An arginine stands out on one strand of the toxin CcdB from Enterovirga rhinocerotis, its charged side chain flanked by a glycine and a leucine. The surface around it is the target of an antibody Fv. All structures and binding outcomes here are computer predictions, not measurements.

Target sequence: MRQFSVCRLKGRSGTLSGRLVVVLQHDLLSDLRTRIVAPLLSLTEADAIGRIAPEVAFGGRRYRLCLYELMTIDISSLSEPSGTVDVHDAVMRGIDQIFAGV

Starting antibody: VH: QVQLVQSGAEVKKPGASVKVSCRASGYSVTTVLISWVRQAPGQGLEWMGWIVHEFDIEDYSQKLQGRVTMTTDTSTNTVYMELRTLQSDDTAVYYCARGLEDEDSGRFIGNYDVWGQGTTVTVSS VL: DVVMTQSPLSLPVTLGQPASISCRSSQSRLLFGGKLQVNWFQQGPGQSPRRLIYKTSNRASGVPDRFSGSGSGTDFTLKISRVEAEDVGVYYCMQGQEIPYTFGGGTKVEIK

Predicted structure:
Amino acid sequence: MRQFSVCRLKGRSGTLSGRLVVVLQHDLLSDLRTRIVAPLLSLTEADAIGRIAPEVAFGGRRYRLCLYELMTIDISSLSEPSGTVDVHDAVMRGIDQIFAGV
Amino acid sequence: QVQLVQSGAEVKKPGASVKVSCRASGYSVTTVLISWVRQAPGQGLEWMGWIVHEFDIEDYSQKLQGRVTMTTDTSTNTVYMELRTLQSDDTAVYYCARGLEDEDSGRFIGNYDVWGQGTTVTVSS
Amino acid sequence: DVVMTQSPLSLPVTLGQPASISCRSSQSRLLFGGKLQVNWFQQGPGQSPRRLIYKTSNRASGVPDRFSGSGSGTDFTLKISRVEAEDVGVYYCMQGQEIPYTFGGGTKVEIK
Repeated sequence: MRQFSVCRLKGRSGTLSGRLVVVLQHDLLSDLRTRIVAPLLSLTEADAIGRIAPEVAFGGRRYRLCLYELMTIDISSLSEPSGTVDVHDAVMRGIDQIFAGV
Repeated sequence: QVQLVQSGAEVKKPGASVKVSCRASGYSVTTVLISWVRQAPGQGLEWMGWIVHEFDIEDYSQKLQGRVTMTTDTSTNTVYMELRTLQSDDTAVYYCARGLEDEDSGRFIGNYDVWGQGTTVTVSS
Repeated sequence: DVVMTQSPLSLPVTLGQPASISCRSSQSRLLFGGKLQVNWFQQGPGQSPRRLIYKTSNRASGVPDRFSGSGSGTDFTLKISRVEAEDVGVYYCMQGQEIPYTFGGGTKVEIK
């Protein structure tokens, strides 16, 4: 599971089951059994816009990567990746805003 | 033709189990959401749980947690719902219903475009 | 849990007249954002439910244009512009976005 892979949540994740997520965790942490992820929501489903929910194109659709909804997920609950997204700078800007206020 | 066909009516005693089948035709049952929804006599509809086989997704209503299991037999294109430790208030018509991935969000949601014909389960002493 | 409350519980109507069914949700927002959307189902006597409306206002395939859905926030409405004999049955609103999925209590439509 590489950084910026797009996966689905599997198993018994409740309301979260079947949601698309993006792995945000750097590959240097790949020995951990968990991954930090954020969900992809459609442009109309997301509560927020701007840096904390950057627009992302994937699979012919447009999404918001909702960085304000970070989750820690057991790697066994992530599907095989269906692709990756090029979001490094957008993610860093959103994370800065969420945690540092900048 | 896109269908869900369920197994026939069952009469059970309290404490027994029931296993209801839901066979899909016209598409693969493994790539869609299947929910089970029940309706007690004279009552409304109650969601029991869901399964998406392809992604190993399953969840059950908290009320039924521990008593209900849903499984998929890919060779017969069939989903099963098993409800254990039956009580008289489990008497209901049990429906399976199909949900498709939402085209806007890519999520599996309870949009139930196809319903099975229903299976009556009667629990009586 | 998202509670869905329908009114009225019983709706006697005259053929050819309009009918309106209300559905109110206990919340307008979902976990992880987005707005609550409502599905509408019809269940004829002795039949399985069938989908009429999805995502608040979209008619399902094969549903006559006399059926329409609308609403936002916590308030949603199903309208039948001219009731026909085949429209008898129980109508349910439903949210299928947050587990547990929840249905309204039903509205029984009858011809006077």

Antibody residues carry H: (heavy chain) or L: (light chain), target residues have no prefix, and numbering runs sequentially along each chain. Each candidate is built on, and compared with, the best design so far, called the reference.

Problem: What does trimming adjacent CDR-L1 leucines with L:L30V/L:L31A do?

Solution: Predicted binding is essentially unchanged, so the reference stays. Position 30 has no steady target contact with either side chain. L:Leu31 only grazes Thr15, and alanine grazes Thr15 and Arg19, so there is little to lose.

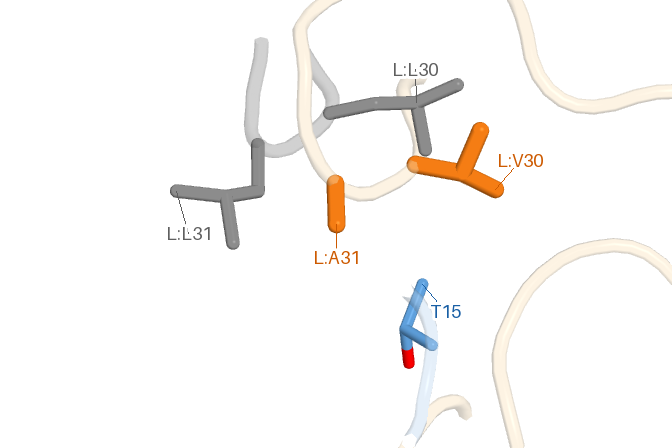
L:L30V/L:L31A near Thr15, with old side chains gray, new ones orange and target residues blue. Here and below, any dashes link polar atoms that lie close in one sampled model; the discussion ignores those that don't recur across predictions.

Problem: How does CDR-H3 respond to H:D104H/H:F108N?

Solution: Predicted binding is far weaker, and the pair is dropped. H:Asp104 lightly touches Ser42 and Arg61 in the reference, while H:Phe108 rests against Arg8. The candidate cannot be placed reliably on the target, so its contacts offer no explanation.

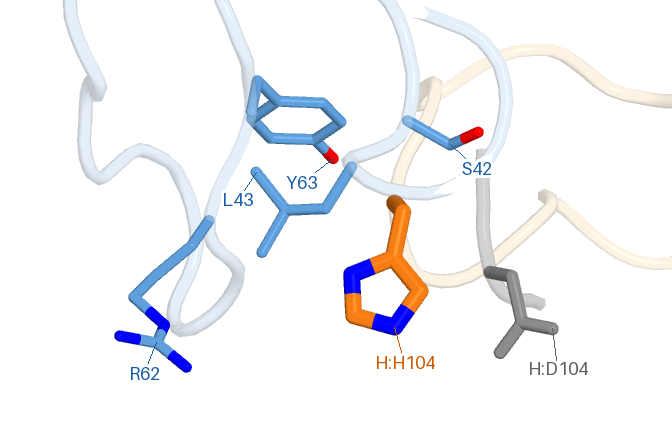
H:D104H with Ser42, Leu43, Arg62 and Tyr63.

Problem: What happens when H:R107I removes a positive charge from CDR-H3?

Solution: The candidate is predicted to bind more strongly and becomes the reference. H:Arg107 forms a salt bridge with Glu45 but also presses its charge against Arg19. Isoleucine gives up the bridge and packs against Arg19 and Leu20, probably relieving repulsion while adding hydrophobic contact. Nearby, H:Ser105 gains a backbone hydrogen bond with Tyr63, and H:Phe108 loses its packing on Arg8.

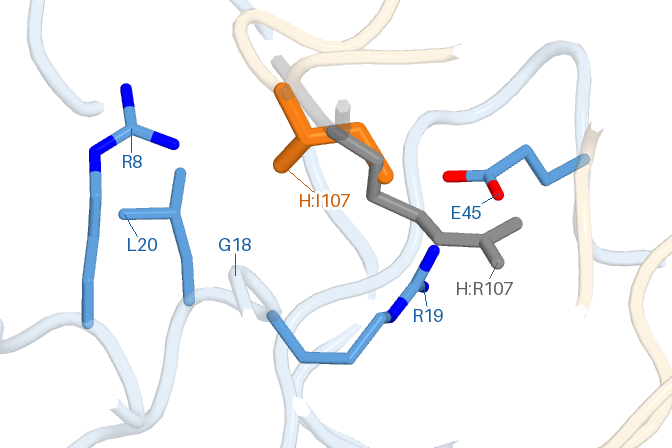
H:R107I with Arg8, Arg19, Leu20 and Glu45.

Problem: Is there room for larger CDR-L1 side chains in L:F32W/L:G34R?

Solution: Predicted binding strengthens, and both replacements are carried forward. Tryptophan keeps the phenylalanine's contacts with Leu16, Pro39, Leu41, Glu69 and Met71 and adds Arg19. L:Arg34 packs against Leu41 and Glu45, which glycine only brushes, although it brings a like charge near Arg19. Fuller coverage of this largely nonpolar patch may explain the gain, but neither replacement can be credited alone.

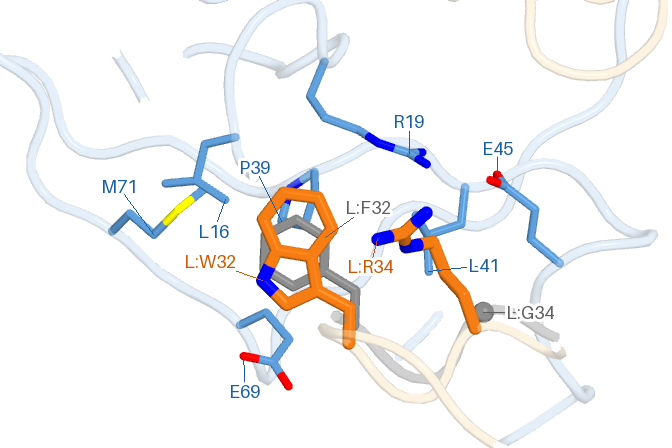
L:F32W/L:G34R with Leu16, Arg19, Pro39, Leu41, Glu45, Glu69 and Met71.

Problem: What follows from H:L33A/L:Q97S, which shortens side chains in CDR-H1 and CDR-L3?

Solution: Stronger predicted binding makes this the new reference. Neither position touches the target steadily before or after, and CDR-H2 even loses contacts with Gly11, Arg12 and Ser17. The contacts do not explain the gain, though the loops might be settling differently.

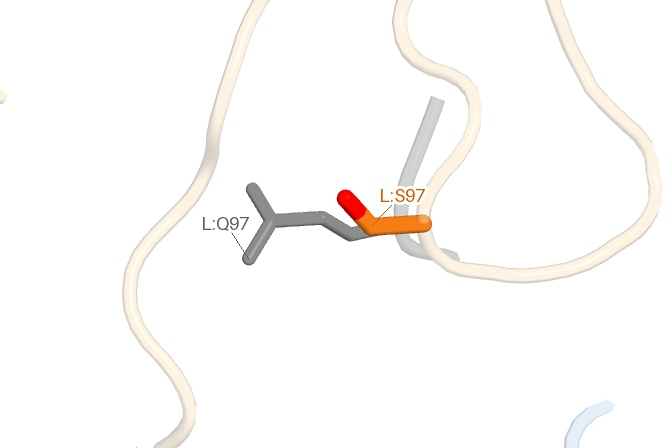
L:Q97S, with no target residue close enough to draw.

Problem: How does a hydroxyl fare in CDR-L3, introduced by L:I99T?

Solution: Predicted binding holds level, and isoleucine stays. L:Ile99 packs against Gly14 and Thr15, whereas threonine makes hydrogen bonds with both through backbone groups. Polar and nonpolar contact seem to be an even trade along this target loop.

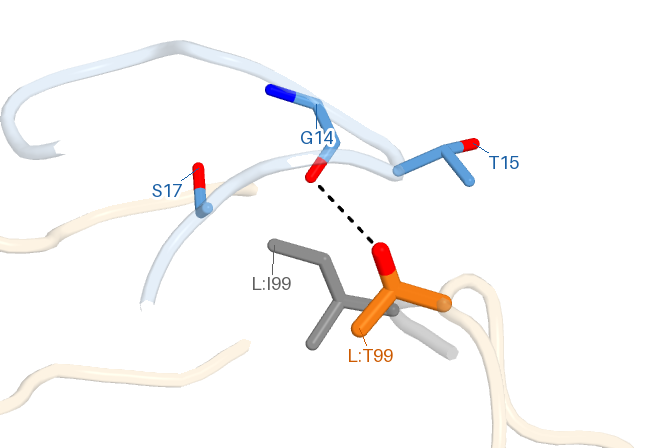
L:I99T with Gly14, Thr15 and Ser17.

Problem: What is the effect of swapping a CDR-H3 ring for a charge with H:F108K?

Solution: The prediction hardly moves, and the reference stands. In this background, neither phenylalanine nor lysine contacts the target steadily. H:Glu101 loses its salt bridge with Arg8 while CDR-H2 regains contacts, changes that may offset each other.

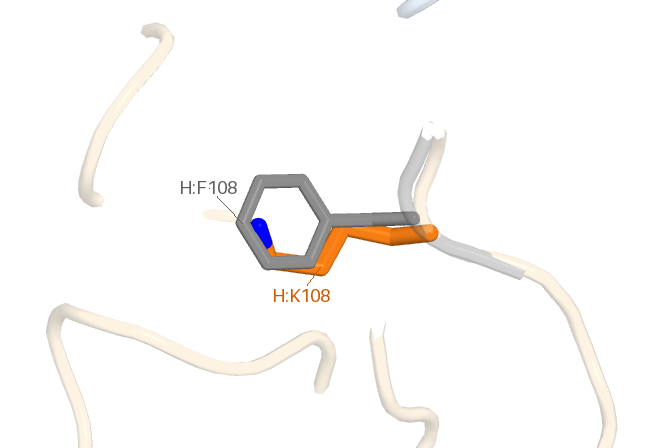
H:F108K, with no target residue near enough to be shown.

Problem: Does it matter that L:E98D shortens a CDR-L3 acid by one methylene?

Solution: Predicted binding is stronger, so aspartate joins the reference. Glutamate packs against Thr15, while aspartate only skims Thr15 and Arg19. Less contact does not itself explain the gain, but a shorter side chain may fit more easily here.

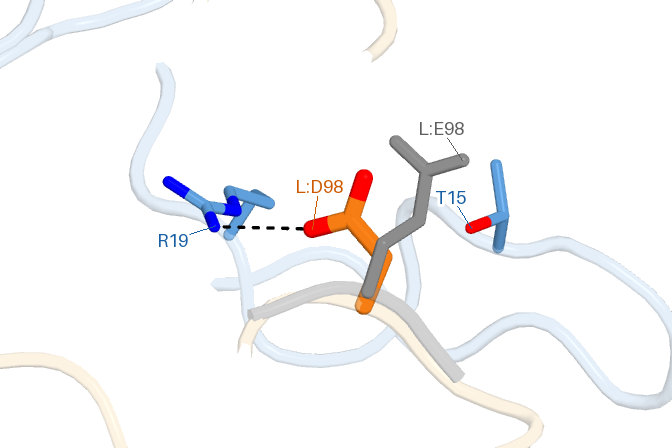
L:E98D with Thr15 and Arg19.

Problem: What does H:D104R/H:S105G do to the middle of CDR-H3?

Solution: The model predicts much weaker binding, and the reference is kept. Aspartate's light contact with Ser42, Thr44 and Arg61 gives way to arginine packing and backbone hydrogen bonding with Arg61. Glycine loses the backbone hydrogen bond between H:Ser105 and Tyr63, and the H:Asp56 salt bridge with Lys10 disappears. Positive charge beside Arg61, a looser loop, or both could be responsible.

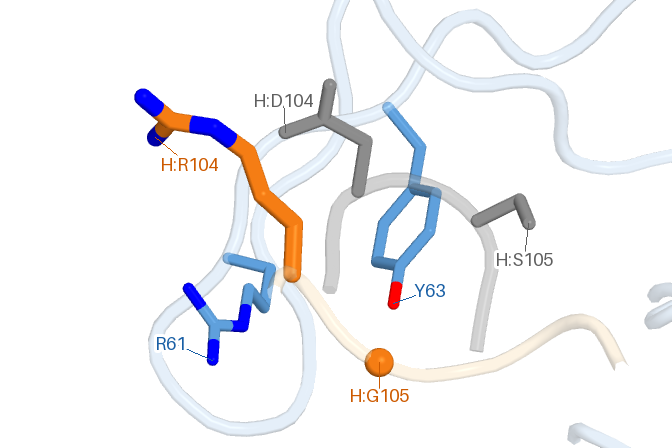
H:D104R/H:S105G with Arg61 and Tyr63, the old binder laid onto the new pose.

Problem: How does H:W50H/L:R34L, in CDR-H2 and CDR-L1, compare with the reference?

Solution: It is far weaker in predicted binding and is set aside. Histidine loses the slight touch of H:Trp50 on Ser17. L:Leu34 still packs against Leu41 and Glu45 but loses Arg19. Removing the like charge there does not rescue the pair; arginine's reach may matter, or the tryptophan may support the surrounding loops.

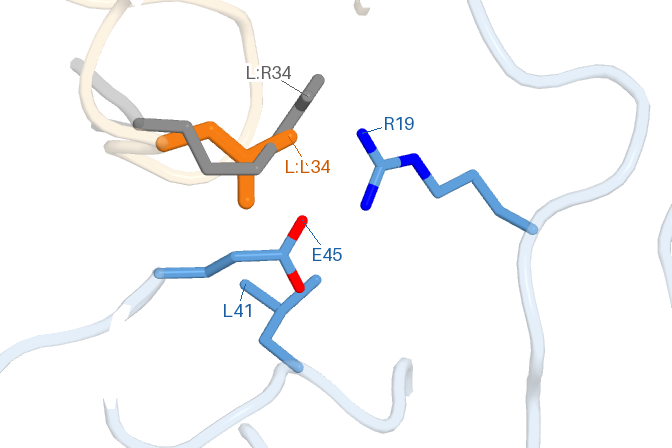
L:R34L with Arg19, Leu41 and Glu45.

Problem: What comes of H:I57V/H:G106K, shrinking a CDR-H2 residue and enlarging one in CDR-H3?

Solution: Predicted binding falls sharply, so neither is kept. H:Ile57 lies lightly against Arg8, Leu9, Lys10, Ser17 and Gly18, whereas valine packs against Gly11, Arg12 and Ser17 in a shifted pose. Lysine retains glycine's backbone hydrogen bond with Arg8 and adds Leu20, but the antibody loses bonds to Lys10, Ser17 and Tyr63. Its bulk may force the shift, though valine could contribute.

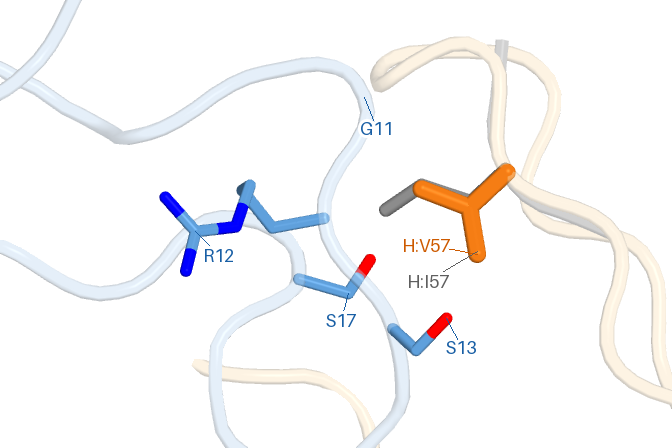
H:I57V with Gly11, Arg12, Ser13 and Ser17, the old binder laid onto the new pose.

Problem: What if CDR-H3 gains a tryptophan and CDR-L1 loses one, through H:F108W/L:W32V?

Solution: Far weaker binding is predicted, and the reference remains. H:Trp108 packs against Arg8, which phenylalanine only grazes. L:Val32 keeps Leu41 and Glu69 but loses Leu16, Arg19, Pro39 and Met71. That uncovered patch is the likelier cause, and new light-chain salt bridges with Glu45 and Asp47 do not compensate.

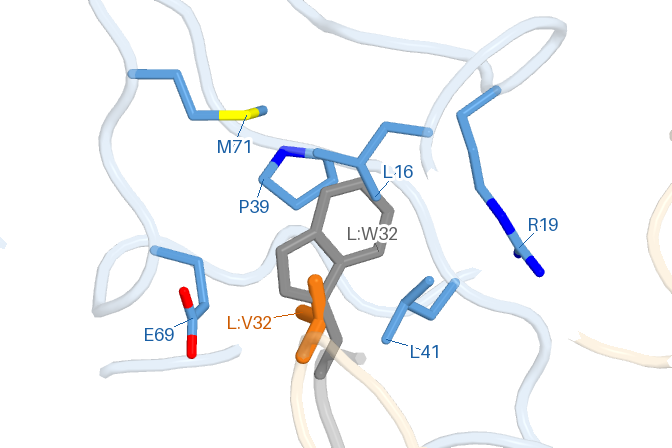
L:W32V with Leu16, Arg19, Pro39, Leu41, Glu69 and Met71.

Problem: How do rings in CDR-H3 and CDR-L1 perform in H:E103Y/L:R34H?

Solution: Predicted binding weakens greatly, and the candidate is discarded. Tyrosine preserves the backbone hydrogen bond of H:Glu103 with Arg61 but removes a negative charge near it. L:His34 hydrogen bonds to Arg19 and keeps Glu45, yet loses Leu41. The salt bridge with Lys10 also goes, and the cost cannot be assigned to either replacement.

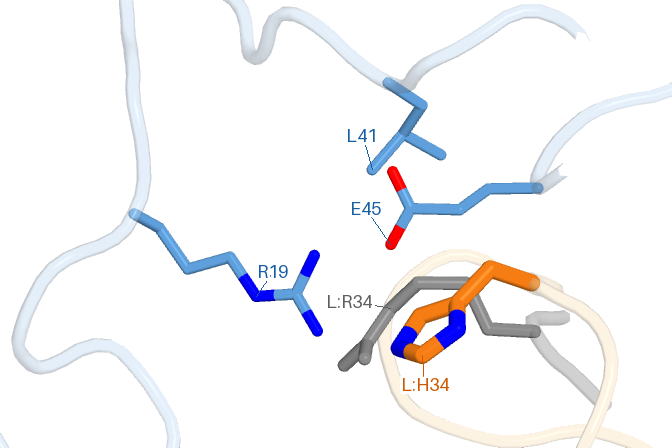
L:R34H with Arg19, Leu41 and Glu45.

Problem: What changes when L:D98S takes a negative charge out of CDR-L3?

Solution: Predicted binding is about the same, so aspartate stays. Serine exchanges light contact with Thr15 and Arg19 for a hydrogen bond to the Thr15 backbone, while L:Ile99 loses its own bond with Thr15. Since serine matches aspartate, and aspartate outperforms glutamate, small size seems more important here than charge.

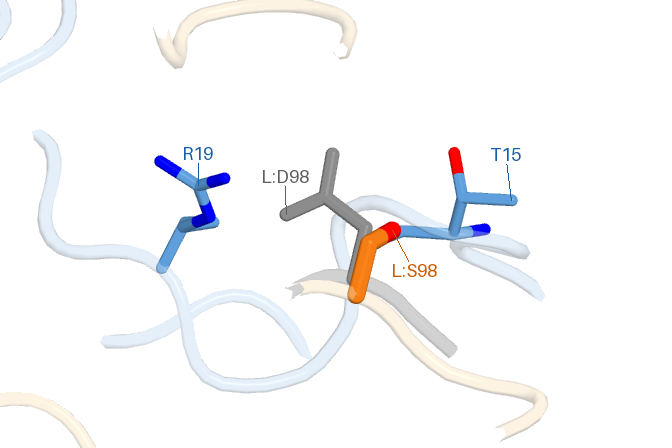
L:D98S with Thr15 and Arg19.

Problem: What results from moving an aspartate along CDR-H3 with H:D104H/H:G106D?

Solution: Much weaker predicted binding leaves the reference in place. Histidine, like H:Asp104, touches the target only lightly. H:Asp106 keeps the backbone hydrogen bond with Arg8, adds one with Tyr63 and forms a salt bridge with Arg61, though H:Asp56 loses Lys10. The local contacts do not explain the drop; the loop's shape may depend on H:Asp104, H:Gly106 or both.

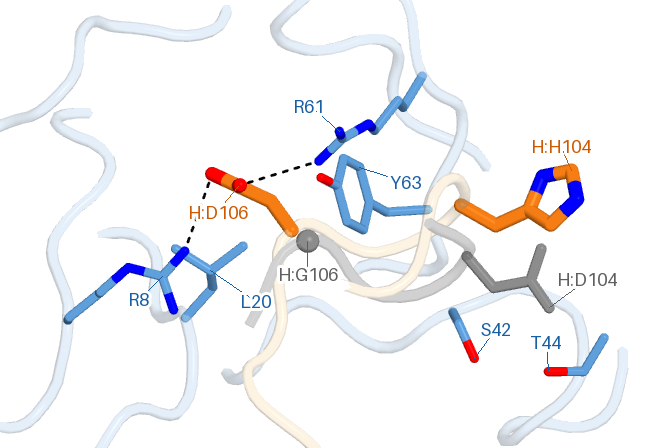
H:D104H/H:G106D with Arg8, Ser42, Arg61 and Tyr63.

Problem: How does an aromatic side chain suit CDR-H2 in H:I57F?

Solution: Predicted binding is far weaker, so isoleucine is retained. Phenylalanine turns light contacts with Arg8, Lys10 and Gly18 into firm packing, but neighboring H:Asp56 loses its salt bridge with Lys10. The ring may crowd out that pairing.

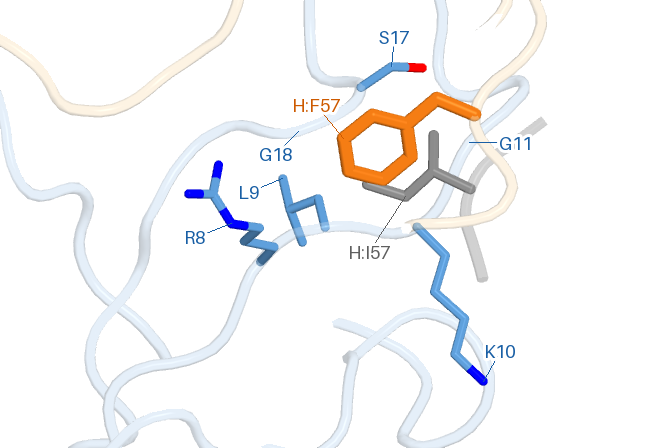
H:I57F with Arg8, Lys10 and Gly18.

The best design overall carries H:L33A/H:R107I/L:F32W/L:G34R/L:Q97S/L:E98D. Its predicted binding is far stronger than the starting antibody's, and its interface is modelled with confidence.

Final antibody: VH: QVQLVQSGAEVKKPGASVKVSCRASGYSVTTVAISWVRQAPGQGLEWMGWIVHEFDIEDYSQKLQGRVTMTTDTSTNTVYMELRTLQSDDTAVYYCARGLEDEDSGIFIGNYDVWGQGTTVTVSS VL: DVVMTQSPLSLPVTLGQPASISCRSSQSRLLWGRKLQVNWFQQGPGQSPRRLIYKTSNRASGVPDRFSGSGSGTDFTLKISRVEAEDVGVYYCMQGSDIPYTFGGGTKVEIK

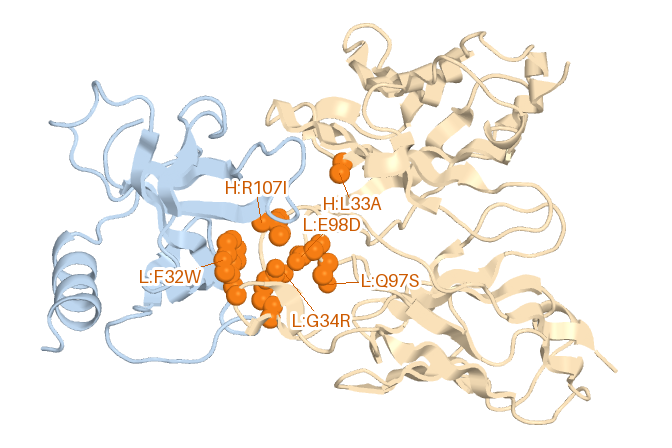
The whole final complex, with the target pale blue, the binder pale orange and side chains that differ from the start as orange spheres.

The predictions favor packing around Arg19. An aliphatic side chain at H:107 meets Arg19 and Leu20, while a large aromatic at L:32 covers Leu16, Pro39, Leu41 and Met71. Arginine at L:34 reaches Leu41 and Glu45, although it is only ever tested alongside another replacement.

The target's other basic residues are met by acids, H:Asp56 at Lys10 and H:Glu101 at Arg8. H:Phe55 packs against Arg8 and Ser79, H:Asp59 hydrogen bonds to Ser17, and H:Glu103, H:Ser105 and H:Gly106 make backbone hydrogen bonds with Arg61, Tyr63 and Arg8, respectively. Beside Thr15, the predictions favor a small polar residue at L:98 and accept isoleucine or threonine at L:99.

They argue against arginine at H:107 and phenylalanine at H:57. With less certainty, because the replacements come in pairs, they also discourage shrinking L:Trp32 or altering the stretch from H:Glu103 to H:Gly106. Extra contacts alone are a poor guide to predicted binding on this surface.